The target was a bacterial CENP-V/GFA domain-containing protein: MEADSTIVRGGCHCGAVRFEALIREPRPELLDCNCSMCSKTGFLHLIVPHGDFTLVSGEEALTSYRFGTKQADHLFCRHCGIKSFYQPRSHPEAWSVNYRALDDGHGLEVTVRKFDGRNWEQAKAGL

The starting design was a 68-residue minibinder: GEEEMMRERARAIFEFMARQLDEIGTPRAMEKKREIEELYEKSPKEFLEEFEEMDAFEMAEFMMTFLQ

Predicted complex (target, then binder):
């Protein structure tokens, strides 16, 4: 039997924030960025359209953090600090979901693409 | 001076972005590369204003849109 889409579930560490997502791509490509935010949070980007994502519980536990231009909305569980998903600037119609926040046994097969975000930070500074 | 430093930042940013888009290599990535190259050559200042506010996280997200 061949699956064309996969339903995955996940959330924060303490259980307050829970989500479900429909992944239409059978083997999605994750983005692994080594920039300061992504490194500190261990975030692996899985892009999910808003219509394919459901926040099952914990909206009241989410706290917002913005930096730089303050256009991206970084969302953390206020109790345990886990960043399960967030609203990127570049995908206004999608969430970026942290692959590492998915429950064990989710069944999703992935590939990983690295991005040298640290080098981007250096380029902006003019080296 | 101030203009020279601005041009150097624009050049560094353009070179980074062009390299990333080349590595992606999809038709959409190559089209975007031509678009930003034209902007950069016409006006380094306008090019900077378009992209300089992105942090690394946002630039990575931007590049992911061209993978397919």
């Amino acid at each position: 039997m061949e699956a064309d889409s996969t339903i995955v579930r996940g959330g924060c560490h303490c259980g307050a924030v829970r989500f479900e997502a429909l992944i239409r791509e059978p083997r999605p490509e994750l983005l692994d960025c080594n920039c300061s935010m992504c490194s500190k949070t261990g975030f692996l980007h899985l892009i999910v359209p808003h219509g394919d994502f459901t926040l099952v519980s914990g909206e009241e536990a989410l706290t917002s953090y913005r930096f730089g231009t303050k256009q991206a909305d970084h969302l953390f569980c206020r109790h345990c600090g886990i960043k399960s998903f967030y609203q990127p600037r570049s995908h206004p119609e999608a969430w970026s979901v942290n692959y590492r926040a998915l429950d064990d046994g989710h069944g999703l097969e992935v590939t990983v693409r690295k991005f040298d975000g640290r080098n981007w930070e250096q380029a902006k500074a003019g080296l | 001076g101030e203009e020279e430093m601005m041009r150097e930042r624009a050049r560094a940013i353009f070179e980074f972005m062009a390299r990333q888009l080349d590595e992606i290599g999809t038709p959409r990535a190559m089209e975007k590369k031509r678009e930003i190259e034209e902007l950069y050559e016409k006006s380094p200042k306008e090019f900077l204003e378009e992209f300089e506010e992105m942090d690394a996280f946002e630039m990575a997200e931007f590049m992911m849109t061209f993978l397919q």

At one side of the site, binder helix 1 lay against target W120, A123 and K124, and a binder loop made backbone hydrogen bonds to W120 and K124. Binder helix 4 crossed a largely nonpolar patch around target L31, H45 and F115 and reached target R89 and H91. All structures and shifts in binding described here were computed, not measured.

## Trial 1

Changing R to Y at position 9, F to I at 57, E to L at 58 and A to L at 60 made predicted binding weaker. Binder R9 had rested on target K124, F57 on H45, and A60 on L31 and F115, while E58 had a salt bridge to target R89 that leucine could not form. The variant could not be placed reliably, so the cause stayed unclear. The starting design remained the reference, meaning the best design so far.

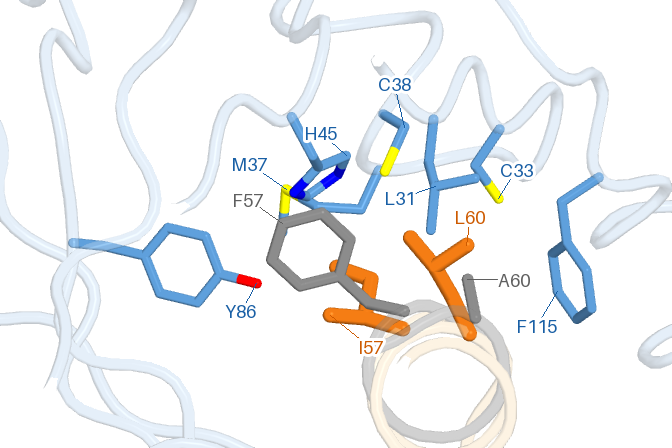
F to I at 57 and A to L at 60 near target L31, H45 and F115, with old side chains gray, new ones orange and target residues blue. Each close-up shows one of several predicted models, with close polar atoms joined by dashes; the text goes by what most predictions agree on, which may be fewer bonds.

## Trial 2

Note: I to M at position 13 with F to H at 57 was expected to strengthen the complex. Binder M13 kept the contacts with target W120, A123 and K124. Position 57 left target H45 to sit against Y86 and H74, hydrogen-bonding to the latter. A ring with polar nitrogens plausibly suited these neighbours, though neither change was tested alone. Binder M17 also gained contact with target W120. This variant became the reference.

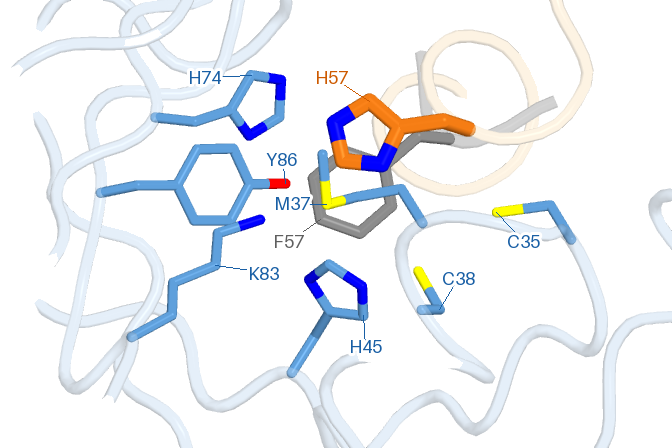
F to H at 57 among target H45, H74 and Y86.

## Trial 3

The binder bearing A to I at position 56, H to E at 57, M to L at 59 and A to L at 60 was predicted to stick far worse than the reference. Binder I56 touched more of the target but lost the backbone hydrogen bond to target E121. Binder E57 still bonded to target H74 but left Y86. The wider reach of binder L60 apparently did not compensate.

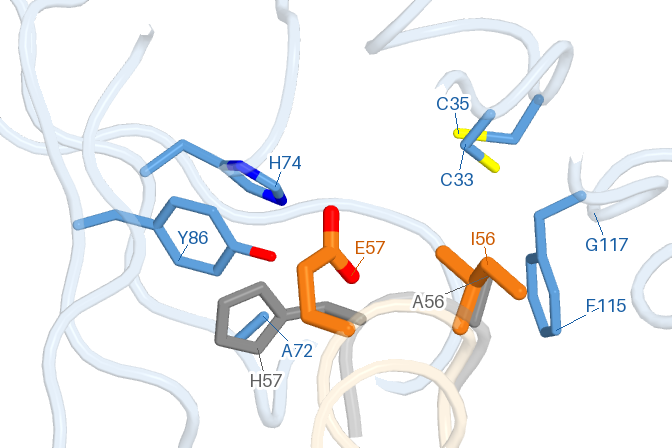
A to I at 56 and H to E at 57 near target C35, H74 and Y86, with the old binder laid onto the new pose.

## Trial 4

Comment on A to P at position 56 with A to I at 60: seemed to hurt modelled binding. Binder I60 added target L31 and H45 to alanine's contacts with C33 and F115. Binder P56, however, lost the backbone hydrogen bond to target E121. Proline has no amide hydrogen to donate, which may explain the setback.

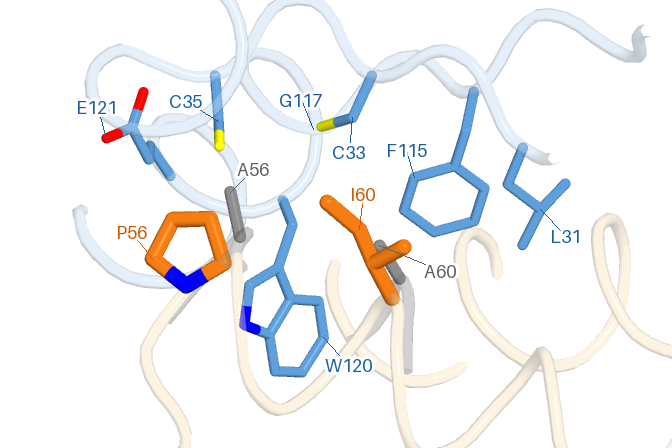
A to P at 56 and A to I at 60 beside target L31, F115 and E121.

## Trial 5

Changing Q to E at position 20, E to I at 58, A to I at 60 and E to I at 61 made predicted binding far stronger. Binder E20 stayed on target F115 and gained a salt bridge to R113. On helix 4, I58 traded polar bonds with target T69 and R89 for packing against Q71, A72 and P88. Binder I60 covered target L31, C33, H45 and F115, and binder I61 gave up hydrogen bonds to lie against target Y86, P88 and H91.

Burying hydrocarbon costs less than stripping water from glutamate, which probably helped, although the credit belonged to the set. All four changes entered the reference.

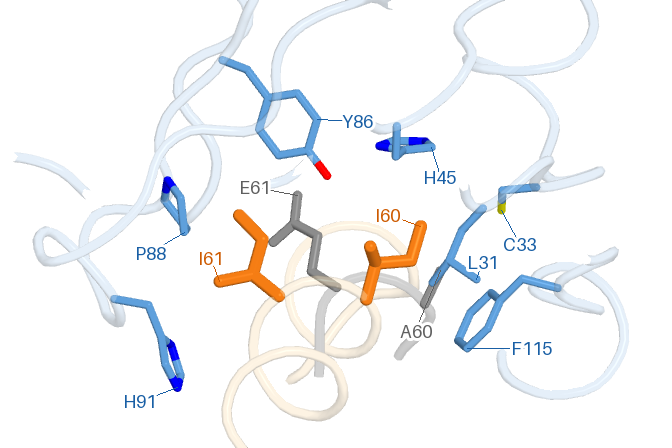
E to I at 61 and A to I at 60 against target L31, Y86, P88 and F115.

## Trial 6

Note: A to F at position 12, H to T at 57 and M to L at 59 were expected to weaken the complex. Binder F12 and L59 found no new partners. The smaller T57 kept target M37, H74 and Y86 but lost C38 and F67, suggesting a less well filled pocket. Binder E23 and D55 also came near like charges, target E29 and E121.

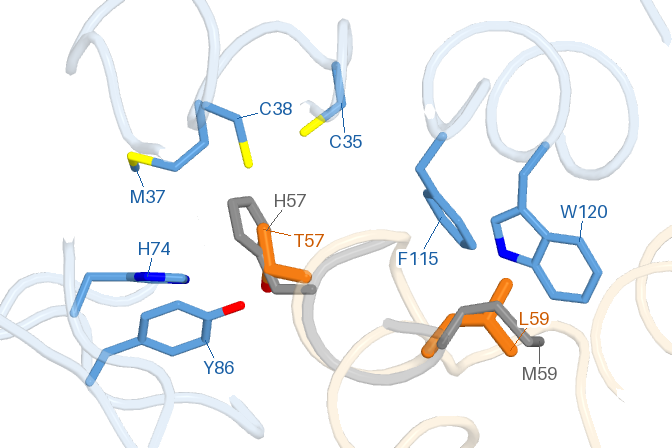
H to T at 57 and M to L at 59 near target C38, H74, Y86 and W120.

## Trial 7

With H to F at position 57, I to E at 58, I to E at 61 and T to M at 65, the binder was predicted to hold far worse than the reference. Binder F57 kept histidine's packing partners but lost the backbone bond to target Y86. The restored glutamates touched only target R89 and P88, and binder M65 had no stable partner. Returning charge to this face of helix 4 was a likely cost.

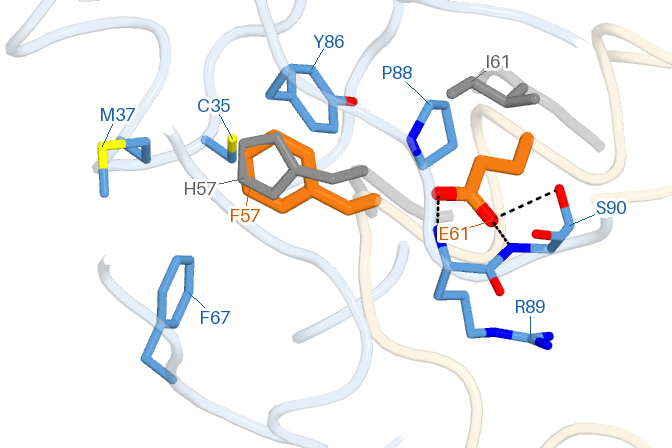
H to F at 57 and I to E at 61 near target M37, Y86 and P88.

## Trial 8

Comment on F to W at position 16 with A to G at 56: appeared to harm computed binding. Binder W16 kept target F115, D116, N119 and W120, adding a hydrogen bond to the D116 backbone. Binder G56 exchanged contact with target G117 for a backbone bond to E121. These contacts did not readily explain the loss, though glycine's flexibility may have loosened helix 4.

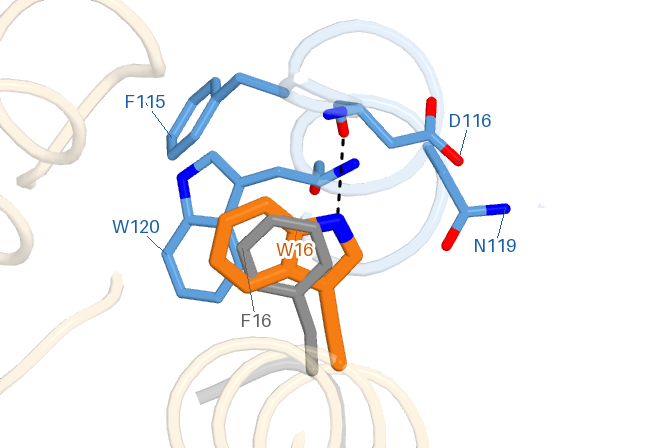
F to W at 16 beside target F115, D116, N119 and W120.

## Trial 9

Changing F to V at position 16, E to D at 52 and I to F at 58 made modelled binding far weaker. The short V16 reached only target W120, and binder F58 left target Q71, A72 and P88 for H91. Binder D52 preserved the backbone bond to target K124, so thinner packing on both helices seemed the likelier cause.

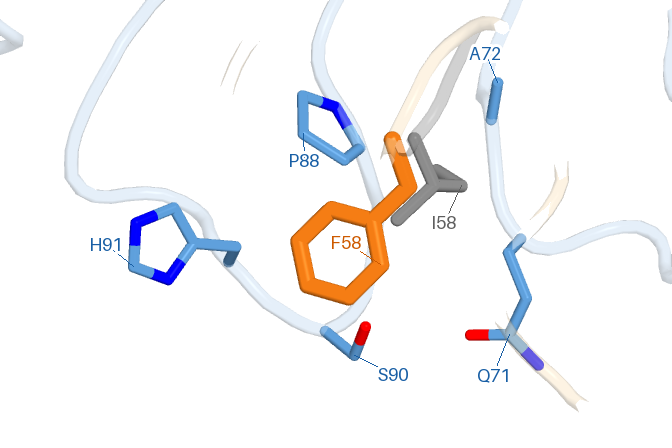
I to F at 58 near target Q71, A72, P88 and H91.

## Trial 10

Note: F to Y at position 51, E to Y at 53, M to R at 54 and I to L at 60 were expected to weaken the complex greatly. Binder Y51, R54 and L60 kept their predecessors' contacts, while Y53 lost the backbone bond to target T69. Backbone bonds from binder E52 to target K124 and binder H57 to target Y86 also disappeared. The loop may have shifted, but no single change could be blamed.

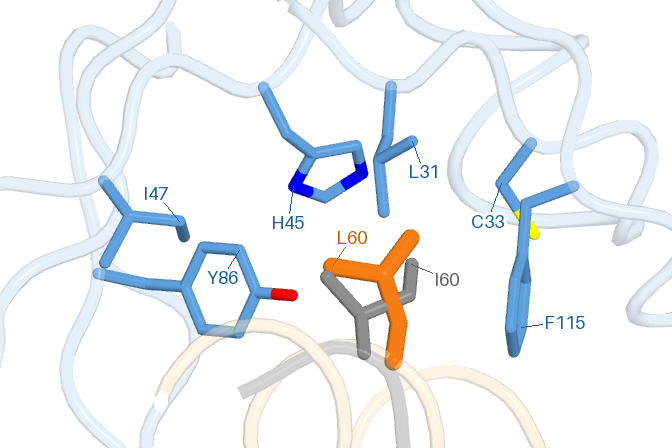
I to L at 60 among target L31, C33, H45 and F115.

## Trial 11

The binder carrying E to S at position 20, E to V at 52 and I to R at 61 was predicted to stick far worse than the reference. No trustworthy arrangement of the complex emerged. Serine could not replace the salt bridge to target R113, and arginine put charge where isoleucine had met target Y86, P88 and H91, but both explanations remained conjecture.

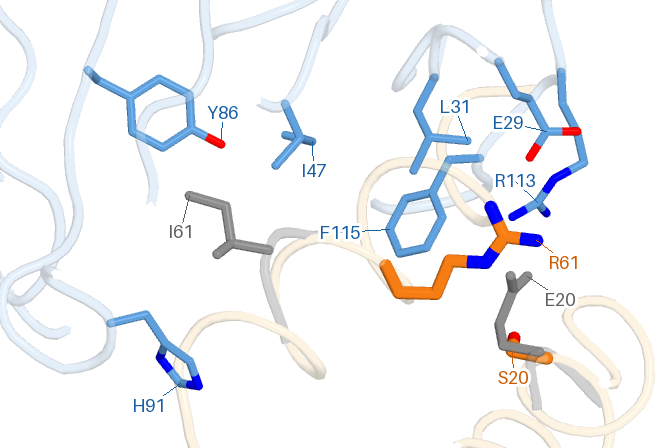
I to R at 61 and E to S at 20 near target Y86, H91 and R113, with the variant laid onto the earlier pose.

## Trial 12

Comment on A to G at position 56, I to E at 58 and I to M at 60: seemed to hurt predicted binding badly. Binder M60 kept the same partners, but E58 retained only target Q71, and G56 again traded target G117 for a backbone bond to E121. Binder E20 also lost its salt bridge to target R113. As in trial 7, a glutamate at 58 accompanied a large loss.

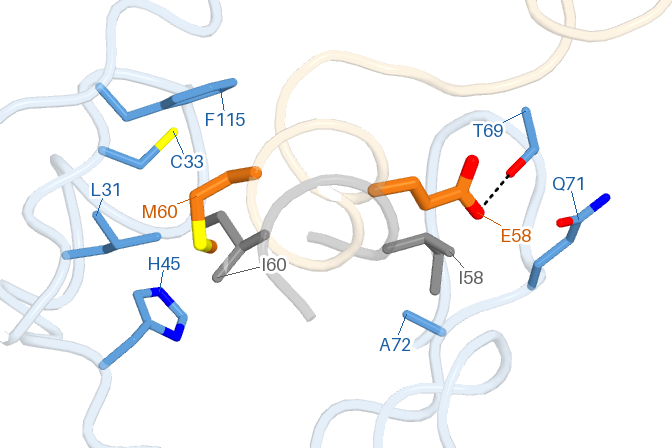
I to M at 60 and I to E at 58 near target L31, Q71, A72 and F115.

## Trial 13

Changing E to Q at position 20 and E to Y at 53 left predicted binding about the same. Binder Q20 held target R113 by a hydrogen bond, while binder E23 took over the salt bridge. Binder Y53 kept the backbone bond to target T69 and added contacts with Q71 and H91, but binder D55 lost its bond to T69. Gains and losses may have cancelled, and the reference stood.

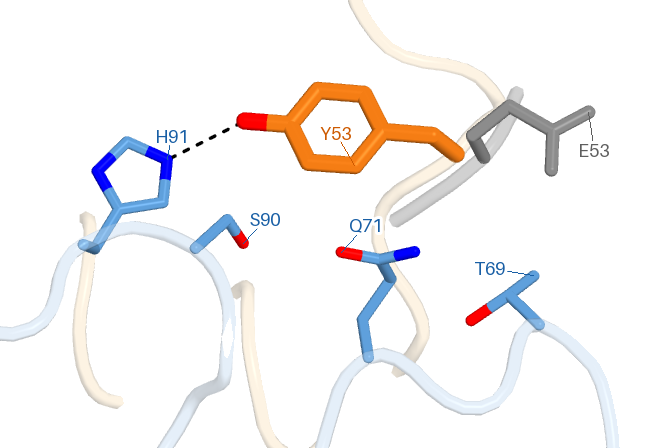
E to Y at 53 beside target T69, Q71 and H91.

## Trial 14

Note: M to I at position 13, E to Q at 20 and A to G at 56 were expected to weaken the complex sharply. The old residues had touched target W120, A123 and K124 (M13), R113 and F115 (E20), and G117 (A56). The variant had no dependable placement to compare. Glycine at 56 had again appeared in a losing design, though never alone.

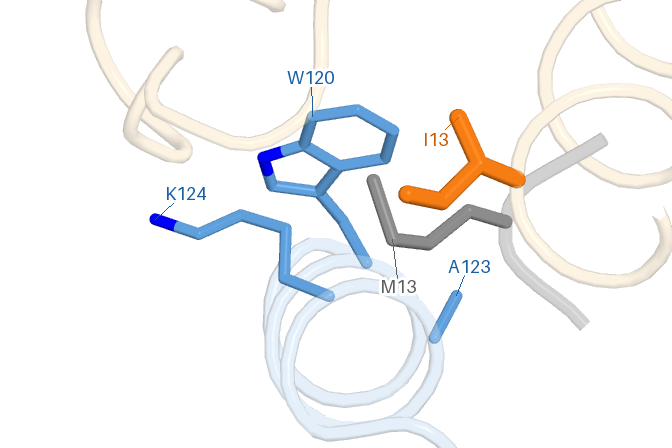
M to I at 13 beside target W120, A123 and K124.

## Trial 15

With M to F at position 13, E to D at 52 and M to Q at 54, the binder was modelled as sticking far worse than the reference. All three old residues had engaged target K124, and binder M13 and M54 also met target W120. Disturbing that cluster may have been costly, but the new complex was too uncertain to tell.

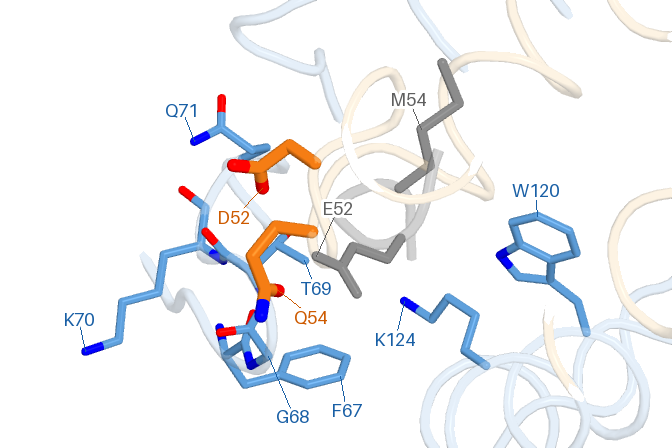
M to Q at 54 and E to D at 52 near target T69, W120 and K124, with the variant laid onto the earlier pose.

## Trial 16

Comment on E to G at position 53, T to R at 65 and L to A at 67: seemed to help predicted binding. Binder T65 had only grazed target E93, whereas the long, positive arginine formed a salt bridge with it. The backbone bond at 53 moved from target T69 to Q71, and position 67 had no lasting contact before or after. Binder I61 shifted from target Y86 and H91 to I47, A94 and S96. The new charge pair and a more pliable loop may both have contributed. All three changes entered the reference.

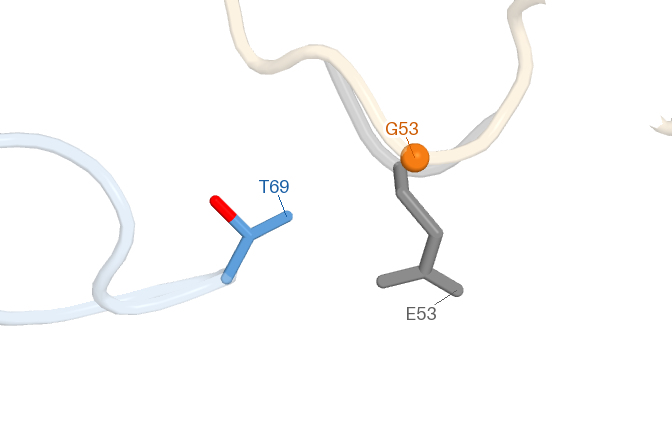
E to G at 53 beside target T69.

## Trial 17

Changing F to L at position 16, E to F at 52, D to E at 55 and R to Y at 65 made computed binding far weaker. Binder L16 lost target F115 and D116, and Y65 gave up the salt bridge to target E93. Binder F52 and E55 both gained interactions with target K124, apparently too little to compensate. The reference was kept.

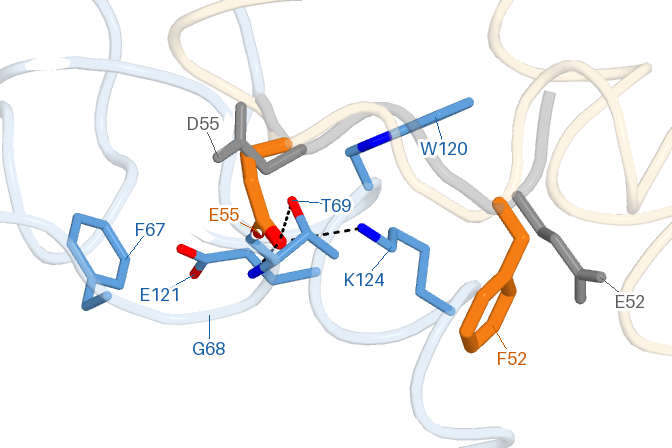
D to E at 55 and E to F at 52 near target T69 and K124.

## The final design and the target's preferences

The best design came from trial 16, with a confidently modelled interface and far stronger predicted binding than the start. It carried the new residues M13, E20, G53, H57, I58, I60, I61, R65 and A67: GEEEMMRERARAMFEFMARELDEIGTPRAMEKKREIEELYEKSPKEFLEEFEGMDAHIMIIFMMRFAQ

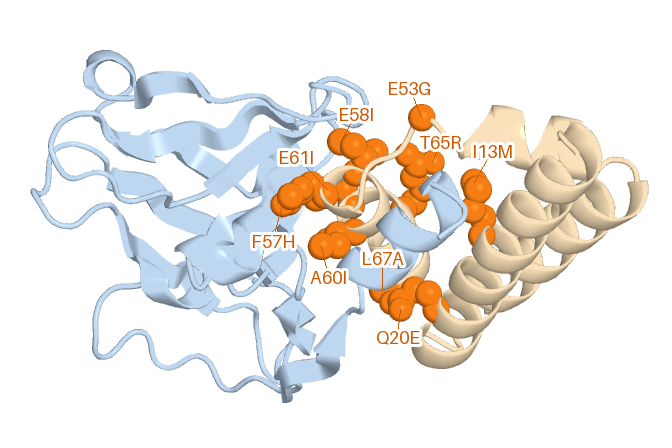
The whole final complex, with the target pale blue, the binder pale orange and side chains that differ from the start as orange spheres.

The predictions favored a nonpolar face on binder helix 4, with isoleucines at 58, 60 and 61 covering the target from L31 and F115 to A72 and P88. Beside them they favored alanine at 56 and histidine at 57, the latter against target H74 and Y86. Around target W120 they favored binder M13, F16 and M59, supported by backbone bonds from binder M54. At the edges, binder E20 and R65 complemented target R113 and E93, although glutamine at 20 was tolerated in one pairing.

The predictions disfavored designs with charge at 58 or 61, glycine, proline or isoleucine at 56, or replacements for binder F16, E52 or M54. Because changes always came in groups, these preferences described combinations more firmly than single residues.